Mutating a nanobody against a fungal ricin B lectin domain

The target was a ricin B lectin domain-containing protein from the fungus Paramarasmius palmivorus, possibly a single domain of a larger chain.

Target sequence: MPLPTQYYKVSNGGLFLALASETPNTPLSLQQDDGSSQMKWHTENQAGGAYYYLFSFYDGSTRKLGATVTTALAPDADVVGGTASKQWVITHAPGAASDIYSIVINGYAVTNNNGLVQLEAFDSTASSVPANQQWSFTKWQ

Starting nanobody (VHH): EVQLVESGGGLVQAGESLRLSCAASGSTSGIELWGWYRQPPGKQREGVAAINADGIAAYAESVKGRFAISKANAKNTVYLQMNSLRPEDTAVYYCKVTKDENMYWGQGTQVTVSS

Here is the predicted structure of the unmutated complex.
Amino acid sequence: MPLPTQYYKVSNGGLFLALASETPNTPLSLQQDDGSSQMKWHTENQAGGAYYYLFSFYDGSTRKLGATVTTALAPDADVVGGTASKQWVITHAPGAASDIYSIVINGYAVTNNNGLVQLEAFDSTASSVPANQQWSFTKWQ
Amino acid sequence: EVQLVESGGGLVQAGESLRLSCAASGSTSGIELWGWYRQPPGKQREGVAAINADGIAAYAESVKGRFAISKANAKNTVYLQMNSLRPEDTAVYYCKVTKDENMYWGQGTQVTVSS
């Protein structure tokens, strides 16, 4: 099911995707839920769900930062905040609960690498998505 | 091009501390992100810590509260202070920097923590 455009909390392993600063090249982090806007993600459905933009600090009145990668797309590339978002392919993870998605660009998935948020190779032919590439999208409240 | 040299590794007992250094040389202006990674024996390389130009850091959950990344801008050097070391911290530790869409890696330094 395509995600509608909405504000979400995005989590893996009980920790929430966050951006702690508006400074460009700030690495995305995983943090305990503290209710702050640092973990409030505007997930913008594009082209009928073909891809998505992910923005933090989005409130319609202040500068927003997109989840992006400033290096070549490769294993171990850091996901950081920038002035624009990458065009992320966000699809339901096969065999997972209905709120669980993968976040992928050009064969690389956003991955929880022991608390760091980085790209790793994504196997689109696998029958299941590795646990550290499974992201829960729940509506922000 | 950027060249990275790690130092400060060694053999220590559980509970002790080490400080790793990574000195950058060559075309070092405009480095955007510094990071430390480690490869435990027989395992994939995993991220440990990263710090941006403004000093904003991110840490692996397994090292939060024990490790601290910092940088000395005047020396083009990034540090990893490792406190309360555990046997599972045993690994080759690598420095990485990001500049101009490229990632540059050091050769690694061995850290061994005995029980």
């Amino acid at each position: 099911m395509p995600l509608p455009t909405q504000y979400y909390k995005v989590s893996n392993g009980g920790l929430f995707l966050a951006l702690a600063s508006e400074t460009p090249n700030t690495p995305l982090s995983l943090q305990q839920d503290d209710g702050s806007s640092q973990m409030k993600w505007h997930t913008e459905n594009q082209a009928g769900g073909a891809y998505y933009y992910l923005f933090s600090f989005y409130d319609g009145s202040t500068r927003k930062l997109g989840a992006t990668v400033t290096t070549a797309l490769a294993p171990d590339a850091d996901v950081v905040g920038g002035t624009a978002s990458k065009q992320w392919v966000i699809t339901h993870a096969p065999g997972a609960a209905s709120d669980i998605y993968s976040i992928v660009i050009n064969g690389y998935a956003v991955t929880n690498n022991n608390g760091l948020v980085q790209l790793e190779a994504f196997d689109s032919t696998a029958s299941s998505v590795p646990a550290n590439q499974q992201w829960s999208f729940t509506k922000w409240q | 091009e950027v060249q990275l040299v790690e130092s400060g590794g060694g053999l220590v007992q559980a509970g002790e501390s080490l400080r790793l250094s990574c000195a950058a040389s060559g075309s070092t202006s405009g480095i955007e992100l510094w990071g430390w990674y480690r490869q435990p024996p027989g395992k994939q390389r995993e991220g440990v810590a990263a710090i941006n130009a403004d000093g904003i850091a991110a840490y692996a959950e397994s090292v939060k509260g024990r490790f601290a990344i910092s940088k000395a801008n005047a020396k083009n050097t990034v540090y990893l202070q490792m406190n309360s070391l555990r046997p599972e911290d045993t690994a080759v530790y690598y420095c990485k920097v990001t500049k101009d869409e490229n990632m540059y890696w050091g050769q690694g330094t061995q850290v061994t923590v005995s029980s």

The site on the target consisted mostly of loops, spanning Ala20 to Leu28, Thr70 to Asp78, and Asn114 to Gly115, with adjoining strand residues such as Ser29, Leu116 and Gln118. Numbering is sequential along each chain and follows no antibody scheme. All structures and effects on binding described here came from prediction, not from laboratory measurement. Each mutant was built on, and compared with, the best design up to that point, called the template.

Mutant 1. E32L in CDR1 and E101I in CDR3 replaced two glutamates of the starting nanobody, which had no reliable placement on the target and hence no assignable contacts. When the pair was modeled, the complex was stabilized, and this mutant became the template. Ile101 formed a backbone-to-backbone hydrogen bond with target Ala72, while Leu32 grazed target Asn25 and Thr70. These sparse contacts did not reveal which mutation mattered.

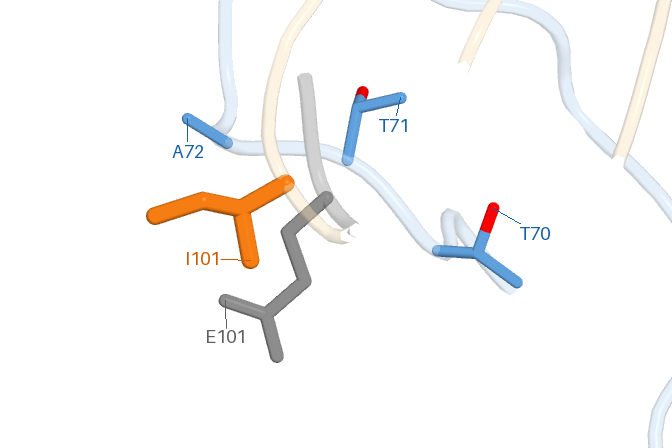
E101I near target Thr70, Thr71 and Ala72, with the old side chain in gray, the new one in orange and target residues in blue. In every panel, a dashed line is a polar contact in that particular model; the description keeps to bonds found in a majority of the models.

Mutant 2. L33R in CDR1 was combined with I56A and A58M in CDR2. Leu33 had rested on target Pro27 and Asp78, Ile56 on Ser21 and Thr26, and Ala58 on Pro27. The model suggested that these mutations left affinity far lower than before, with no dependable binding orientation. Two longer side chains may have crowded the target's Pro27, although the shortening at position 56 could also have contributed.

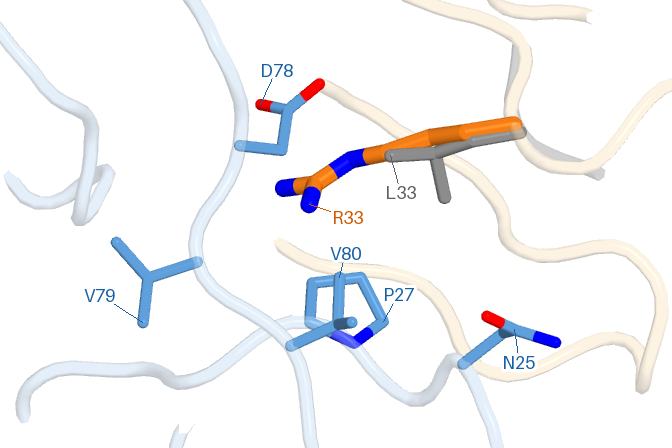
L33R, laid onto the earlier design's pose, near target Asn25, Pro27 and Asp78.

Mutant 3. I101F put an aromatic ring on the residue whose backbone bonded to target Ala72. Taken alone, this mutation was predicted to make the nanobody bind less tightly than the template. The mutant could not be placed with confidence, perhaps because the rigid ring fitted poorly against that target loop.

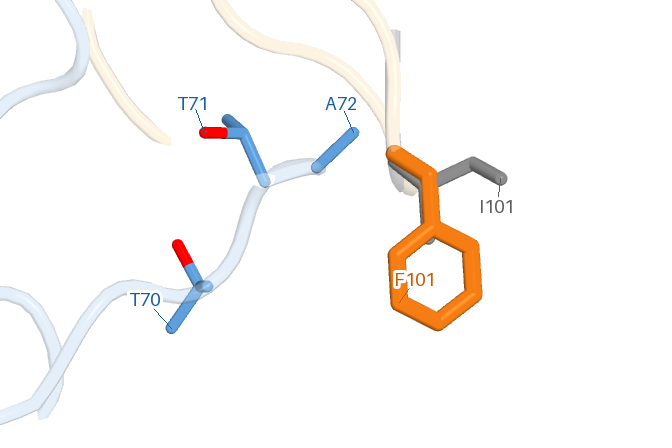
I101F beside target Thr70, Thr71 and Ala72.

Mutant 4. A50L enlarged a CDR2 residue that had made no consistent contact with the target. Modeling suggested that the nanobody gained affinity, and the mutation was kept. Leu50 reached target Pro27, Asp78 and Leu116, probably filling space that alanine had left empty. This apparently outweighed the loss of a hydrogen bond from framework Tyr37 to the backbone of target Asp76.

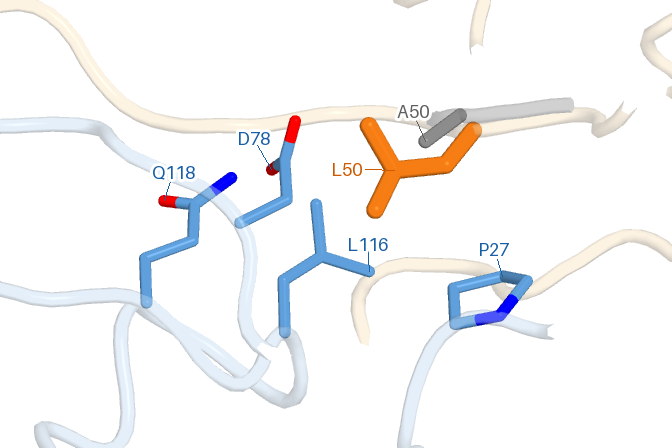
A50L among target Pro27, Asp78, Leu116 and Gln118.

Mutant 5. L50H exchanged the leucine lying against target Pro27, Asp78 and Leu116 for histidine. When this was modeled, the complex was severely destabilized, and no convincing arrangement remained. A flat, polar ring was presumably a poor match for the greasy surfaces of the target's proline and leucine.

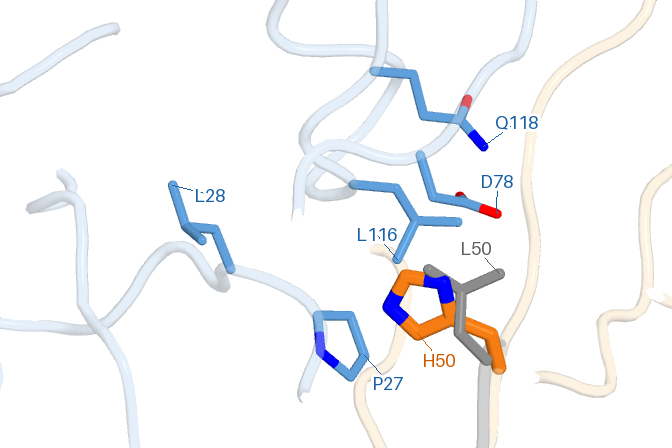
L50H among target Pro27, Asp78 and Leu116.

Mutant 6. Y59F removed the hydroxyl from a CDR2 tyrosine that only brushed target Gly115 and Leu116. The model suggested that affinity stayed about where it was, and the template kept Tyr59. Phenylalanine made the same glancing contacts, so the hydroxyl seemed to contribute little.

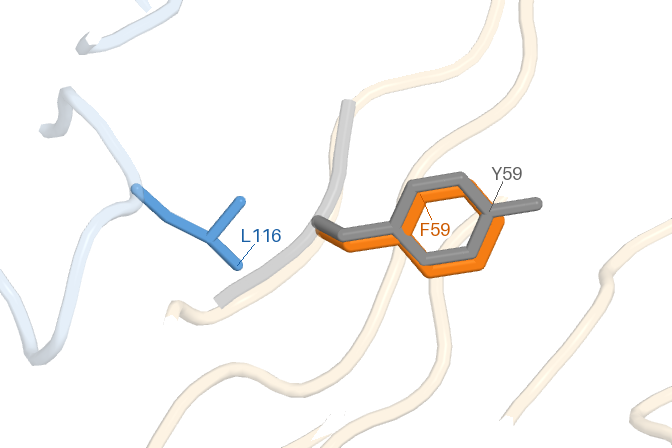
Y59F near target Leu116.

Mutant 7. L33F, I56L and Y59R altered the nanobody's contacts with target Pro27 and Asp78, with Ser21 and Thr26, and, marginally, with Gly115 and Leu116, respectively. The mutant was predicted to bind far less tightly than the template and had no settled orientation. As in mutant 2, a larger residue at position 33 may have crowded target Pro27, but both mutants also changed position 56, leaving the cause open.

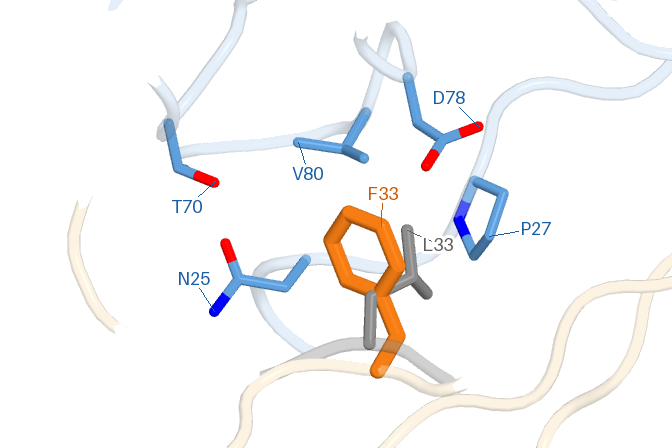
L33F near target Asn25, Pro27 and Asp78.

Mutant 8. A58V added two methyl groups to the alanine that lay on target Pro27. Modeling suggested that the nanobody gained affinity, and Val58 entered the template. Valine touched target Ser29 as well as Pro27, a wider footprint that may explain the gain. The interface also shifted: nanobody Leu50 left target Leu116, and nanobody Asn52 stopped packing against Asn25 and Pro27.

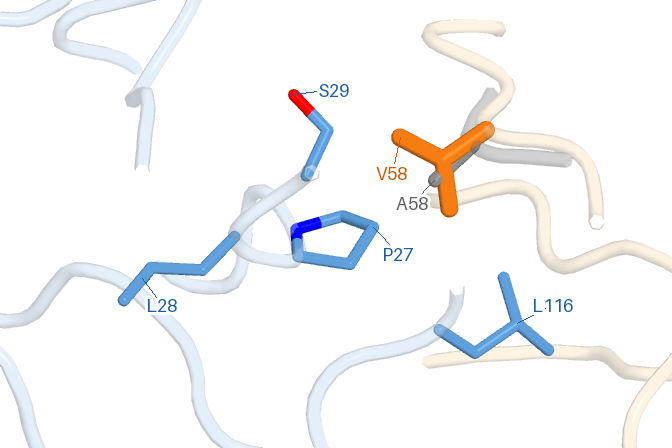
A58V beside target Pro27, Ser29 and Leu116.

Mutant 9. L32N and Y59I were combined with K96W in CDR3. Leu32 had leaned on target Asn25, and Tyr59 had skimmed Gly115 and Leu116. Lys96 had formed a salt bridge with target Asp78 and a hydrogen bond to the Asp76 backbone. When these mutations were modeled, the complex was greatly destabilized and lacked a credible orientation. Tryptophan cannot form a salt bridge, making K96W a likely cause, though it was not tested alone.

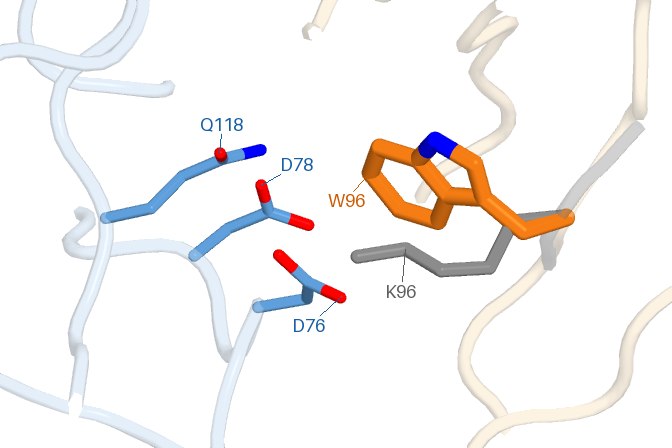
K96W, laid onto the earlier design's pose, near target Asp76, Asp78 and Gln118.

Mutant 10. N52H, V58I and Y59M all fell in CDR2. Asn52 had hydrogen-bonded to target Thr26, Val58 had covered Pro27 and Ser29, and Tyr59 had lightly touched Gly115 and Leu116. The model suggested that affinity ended far lower than before. Yet His52 packed along target Asn25 to Pro27 and bonded to the backbone of Pro24 and Asn25, Ile58 and Leu50 reached target Leu116, and Met59 grazed it. Farther away, nanobody Tyr37 lost its hydrogen bond to target Asp78, and Lys64 lost its bond to the target's Leu30 backbone. Added bulk may have won local contacts by displacing the rest of the nanobody.

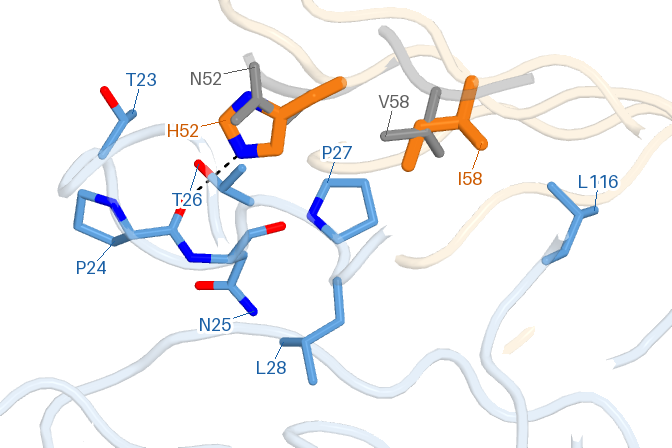
N52H and V58I along target Thr23 to Leu28 and Leu116.

Mutant 11. N52K and D54R replaced the CDR2 residues that hydrogen-bonded to target Thr26 and Thr23, respectively. This mutant was predicted to bind much less tightly than the template, and its position on the target was unresolved. Long, positively charged side chains probably could not reproduce the short-range bonds to these threonines.

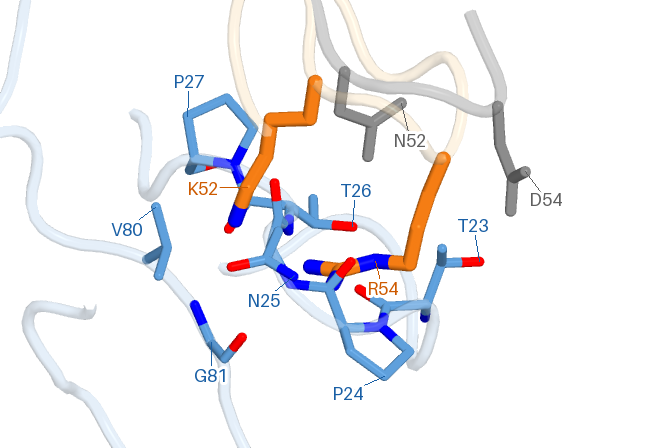
N52K and D54R, laid onto the earlier design's pose, near target Thr23, Asn25 and Thr26.

Mutant 12. L50G removed the side chain resting on target Pro27 and Asp78, and N52L replaced the amide bonded to target Thr26. Modeling suggested that the nanobody lost a great deal of affinity, and no reliable complex emerged. Glycine would leave a gap and leucine's side chain cannot hydrogen-bond, so either mutation could have been responsible.

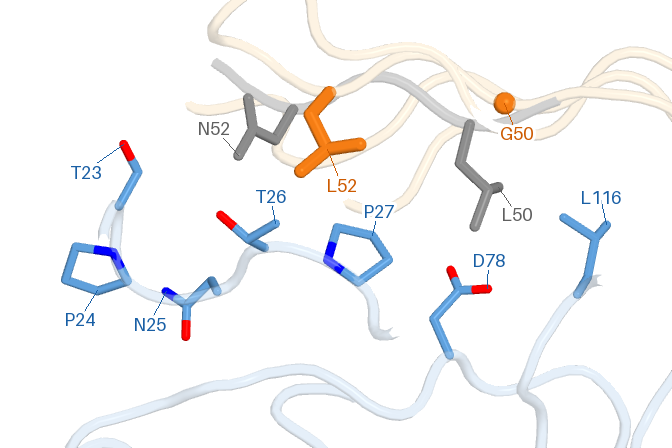
N52L and L50G near target Thr26, Pro27, Asp78 and Leu116.

Mutant 13. I56T, K96R and I101E were made together. Ile56 had touched target Thr26, Lys96 had bonded to Asp78 and the Asp76 backbone, and Ile101 had packed on Thr71 while pairing with the Ala72 backbone. When the set was modeled, the complex was stabilized, and all three were carried forward. Thr56 contacted target Ser21 and Thr26, Arg96 preserved the lysine's bonds, and Glu101 merely skimmed Thr70 to Ala72. Nanobody Asp54 gained a hydrogen bond to target Ser21, while Val58 reached Leu116 and Glu61 reached Asn114. Nanobody Tyr37, Ala60 and Met103 lost packing on target Gln118, Asn114 and Ala77, respectively. The smaller, polar threonine may have let CDR2 settle against the target's Ser21.

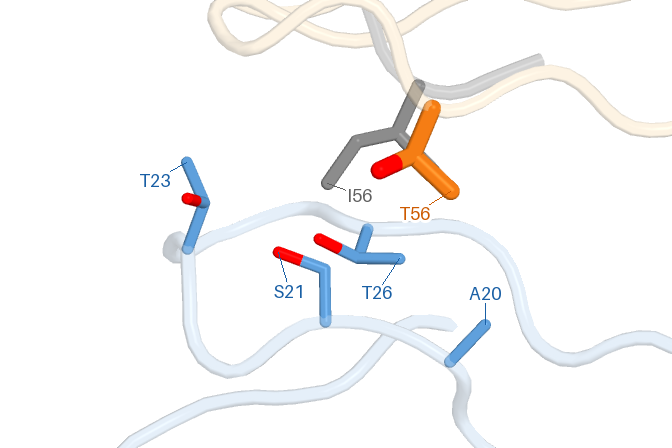
I56T near target Ala20, Ser21, Thr23 and Thr26.

Mutant 14. E101I returned isoleucine to the position where glutamate skimmed target Thr70 to Ala72. The model suggested that affinity remained about where it was, so Glu101 stayed. Isoleucine recovered the packing on target Thr71 and the backbone bond to Ala72 without evident benefit. The gain in mutant 13 therefore probably came from I56T, K96R or both.

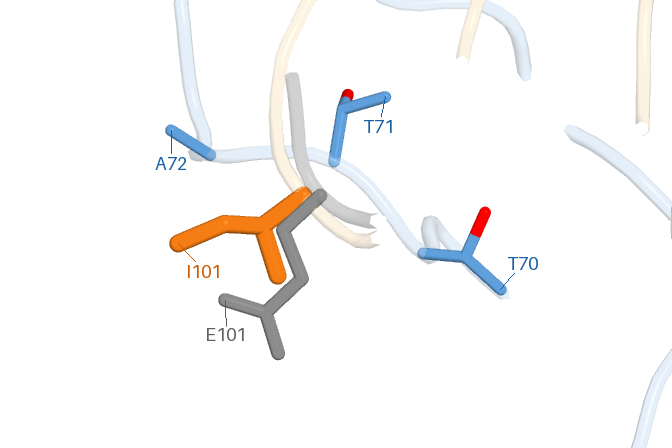
E101I beside target Thr70, Thr71 and Ala72.

Mutant 15. L32R was combined with D100Q and M103Y in CDR3. Leu32 had packed against target Asn25, while Asp100 and Met103 had only brushed Thr70 and Thr71, respectively. The mutant was predicted to bind more tightly than the template and replaced it. Arg32 and Gln100 kept their predecessors' contacts, whereas Tyr103 lay on target Thr71 and Ala77 and hydrogen-bonded to Thr71 and the Asp78 backbone. Tyrosine, offering both a ring and a hydroxyl, was the likeliest contributor, although it was not isolated.

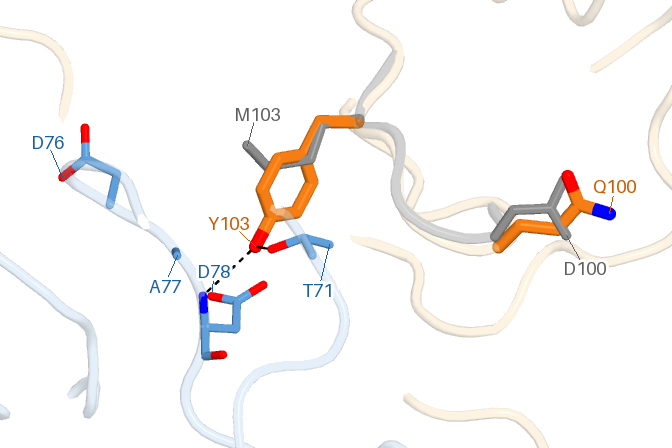
M103Y and D100Q near target Thr71, Asp76, Ala77 and Asp78.

Mutant 16. R32E, T56I and Q100D restored three starting residues. Arg32 had contacted target Asn25, Thr56 had contacted Ser21, and Gln100 had grazed Thr70. Modeling suggested that the nanobody lost affinity. Glu32 still touched target Asn25, Ile56 covered Ser21 and Thr26, and Glu101 packed on Thr70, from which Asp100 had drifted. Nanobody Asp54 lost its bond to target Ser21, consistent with a role for Thr56, but the added negative charge might also have hurt.

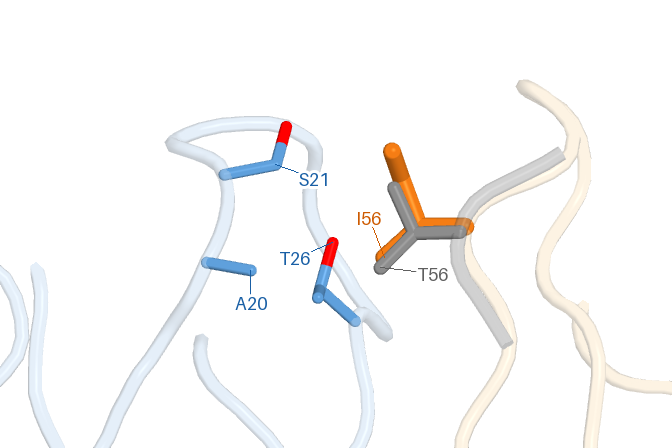
T56I near target Ala20, Ser21 and Thr26.

Mutant 17. V58A trimmed the valine that spanned target Pro27, Ser29 and Leu116. When this was modeled, the complex was essentially unaffected, and the template kept Val58. Alanine touched only target Pro27, while nanobody Leu50 picked up a contact with Asp78. The advantage of valine in mutant 8 apparently depended on the surrounding sequence.

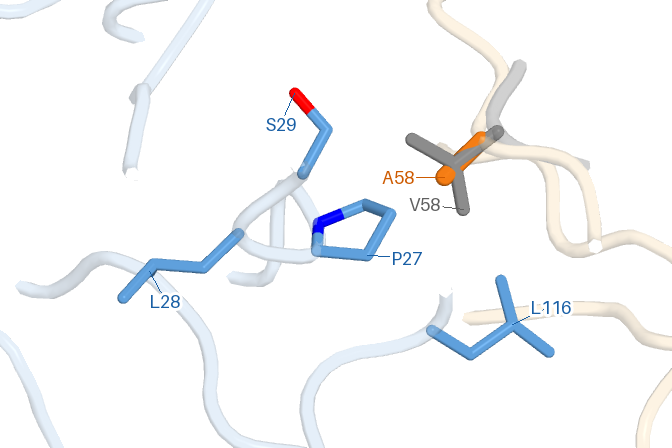
V58A beside target Pro27, Ser29 and Leu116.

Mutant 18. D54E, N102D and Y103R were made together. Asp54 had bonded to target Ser21 and Thr23, Asn102 had brushed Thr71, and Tyr103 had engaged Thr71, Ala77 and the Asp78 backbone. The model suggested that affinity fell far below its previous level. Glu54 and Asp102 kept the old contacts, and nanobody Thr98 gained one with target Thr71. Arg103 still packed on Thr71, but bonded to the backbone of target Pro75 and Asp76 and gave up the tyrosine's other interactions. That exchange was a plausible, though unproven, cause.

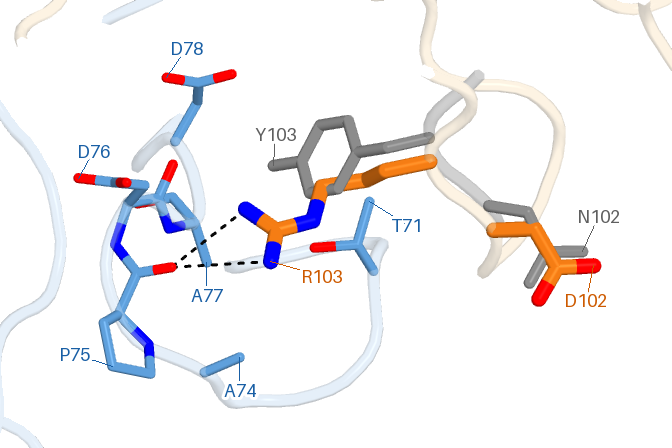
Y103R and N102D near target Thr71 and Ala74 to Asp78.

The best design overall was mutant 15, which was confidently placed on the target and predicted to bind far better than the starting nanobody. It carried E32R, A50L, I56T, A58V, K96R, D100Q and M103Y.

Final sequence: EVQLVESGGGLVQAGESLRLSCAASGSTSGIRLWGWYRQPPGKQREGVALINADGTAVYAESVKGRFAISKANAKNTVYLQMNSLRPEDTAVYYCRVTKQENYYWGQGTQVTVSS

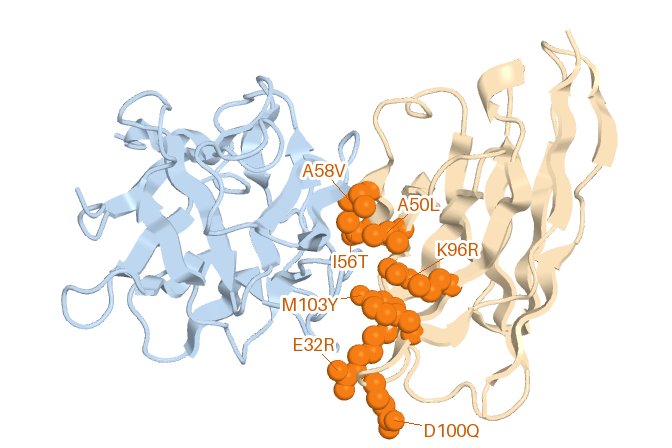
The final complex, with the target in pale blue, the nanobody in pale orange and side chains that differ from the start as orange spheres.

The predictions favored a binder that surrounded target Pro27 with modest aliphatic side chains: Leu33, Leu50, and valine or alanine at position 58. Along the target's Ser21, Thr23 and Thr26, they favored the short polar residues Asn52, Asp54 and Thr56. Target Asp78 was best met by a positive charge at position 96, with Tyr103 bridging to target Thr71 and Ala77. The framework also took part, through hydrogen bonds from Tyr37 to target Asp78 and Gln118, from Glu61 and Ser62 to Asn114, and from Lys64 to the Leu30 backbone.

There was some latitude at the edges, where position 59 accepted phenylalanine and position 101 accepted glutamate or isoleucine. The predictions argued most directly against histidine at 50 and phenylalanine at 101. With less certainty, because the mutations came in groups, they also argued against enlarging Leu33, replacing Asn52, removing the charge at 96 or exchanging Tyr103 for arginine.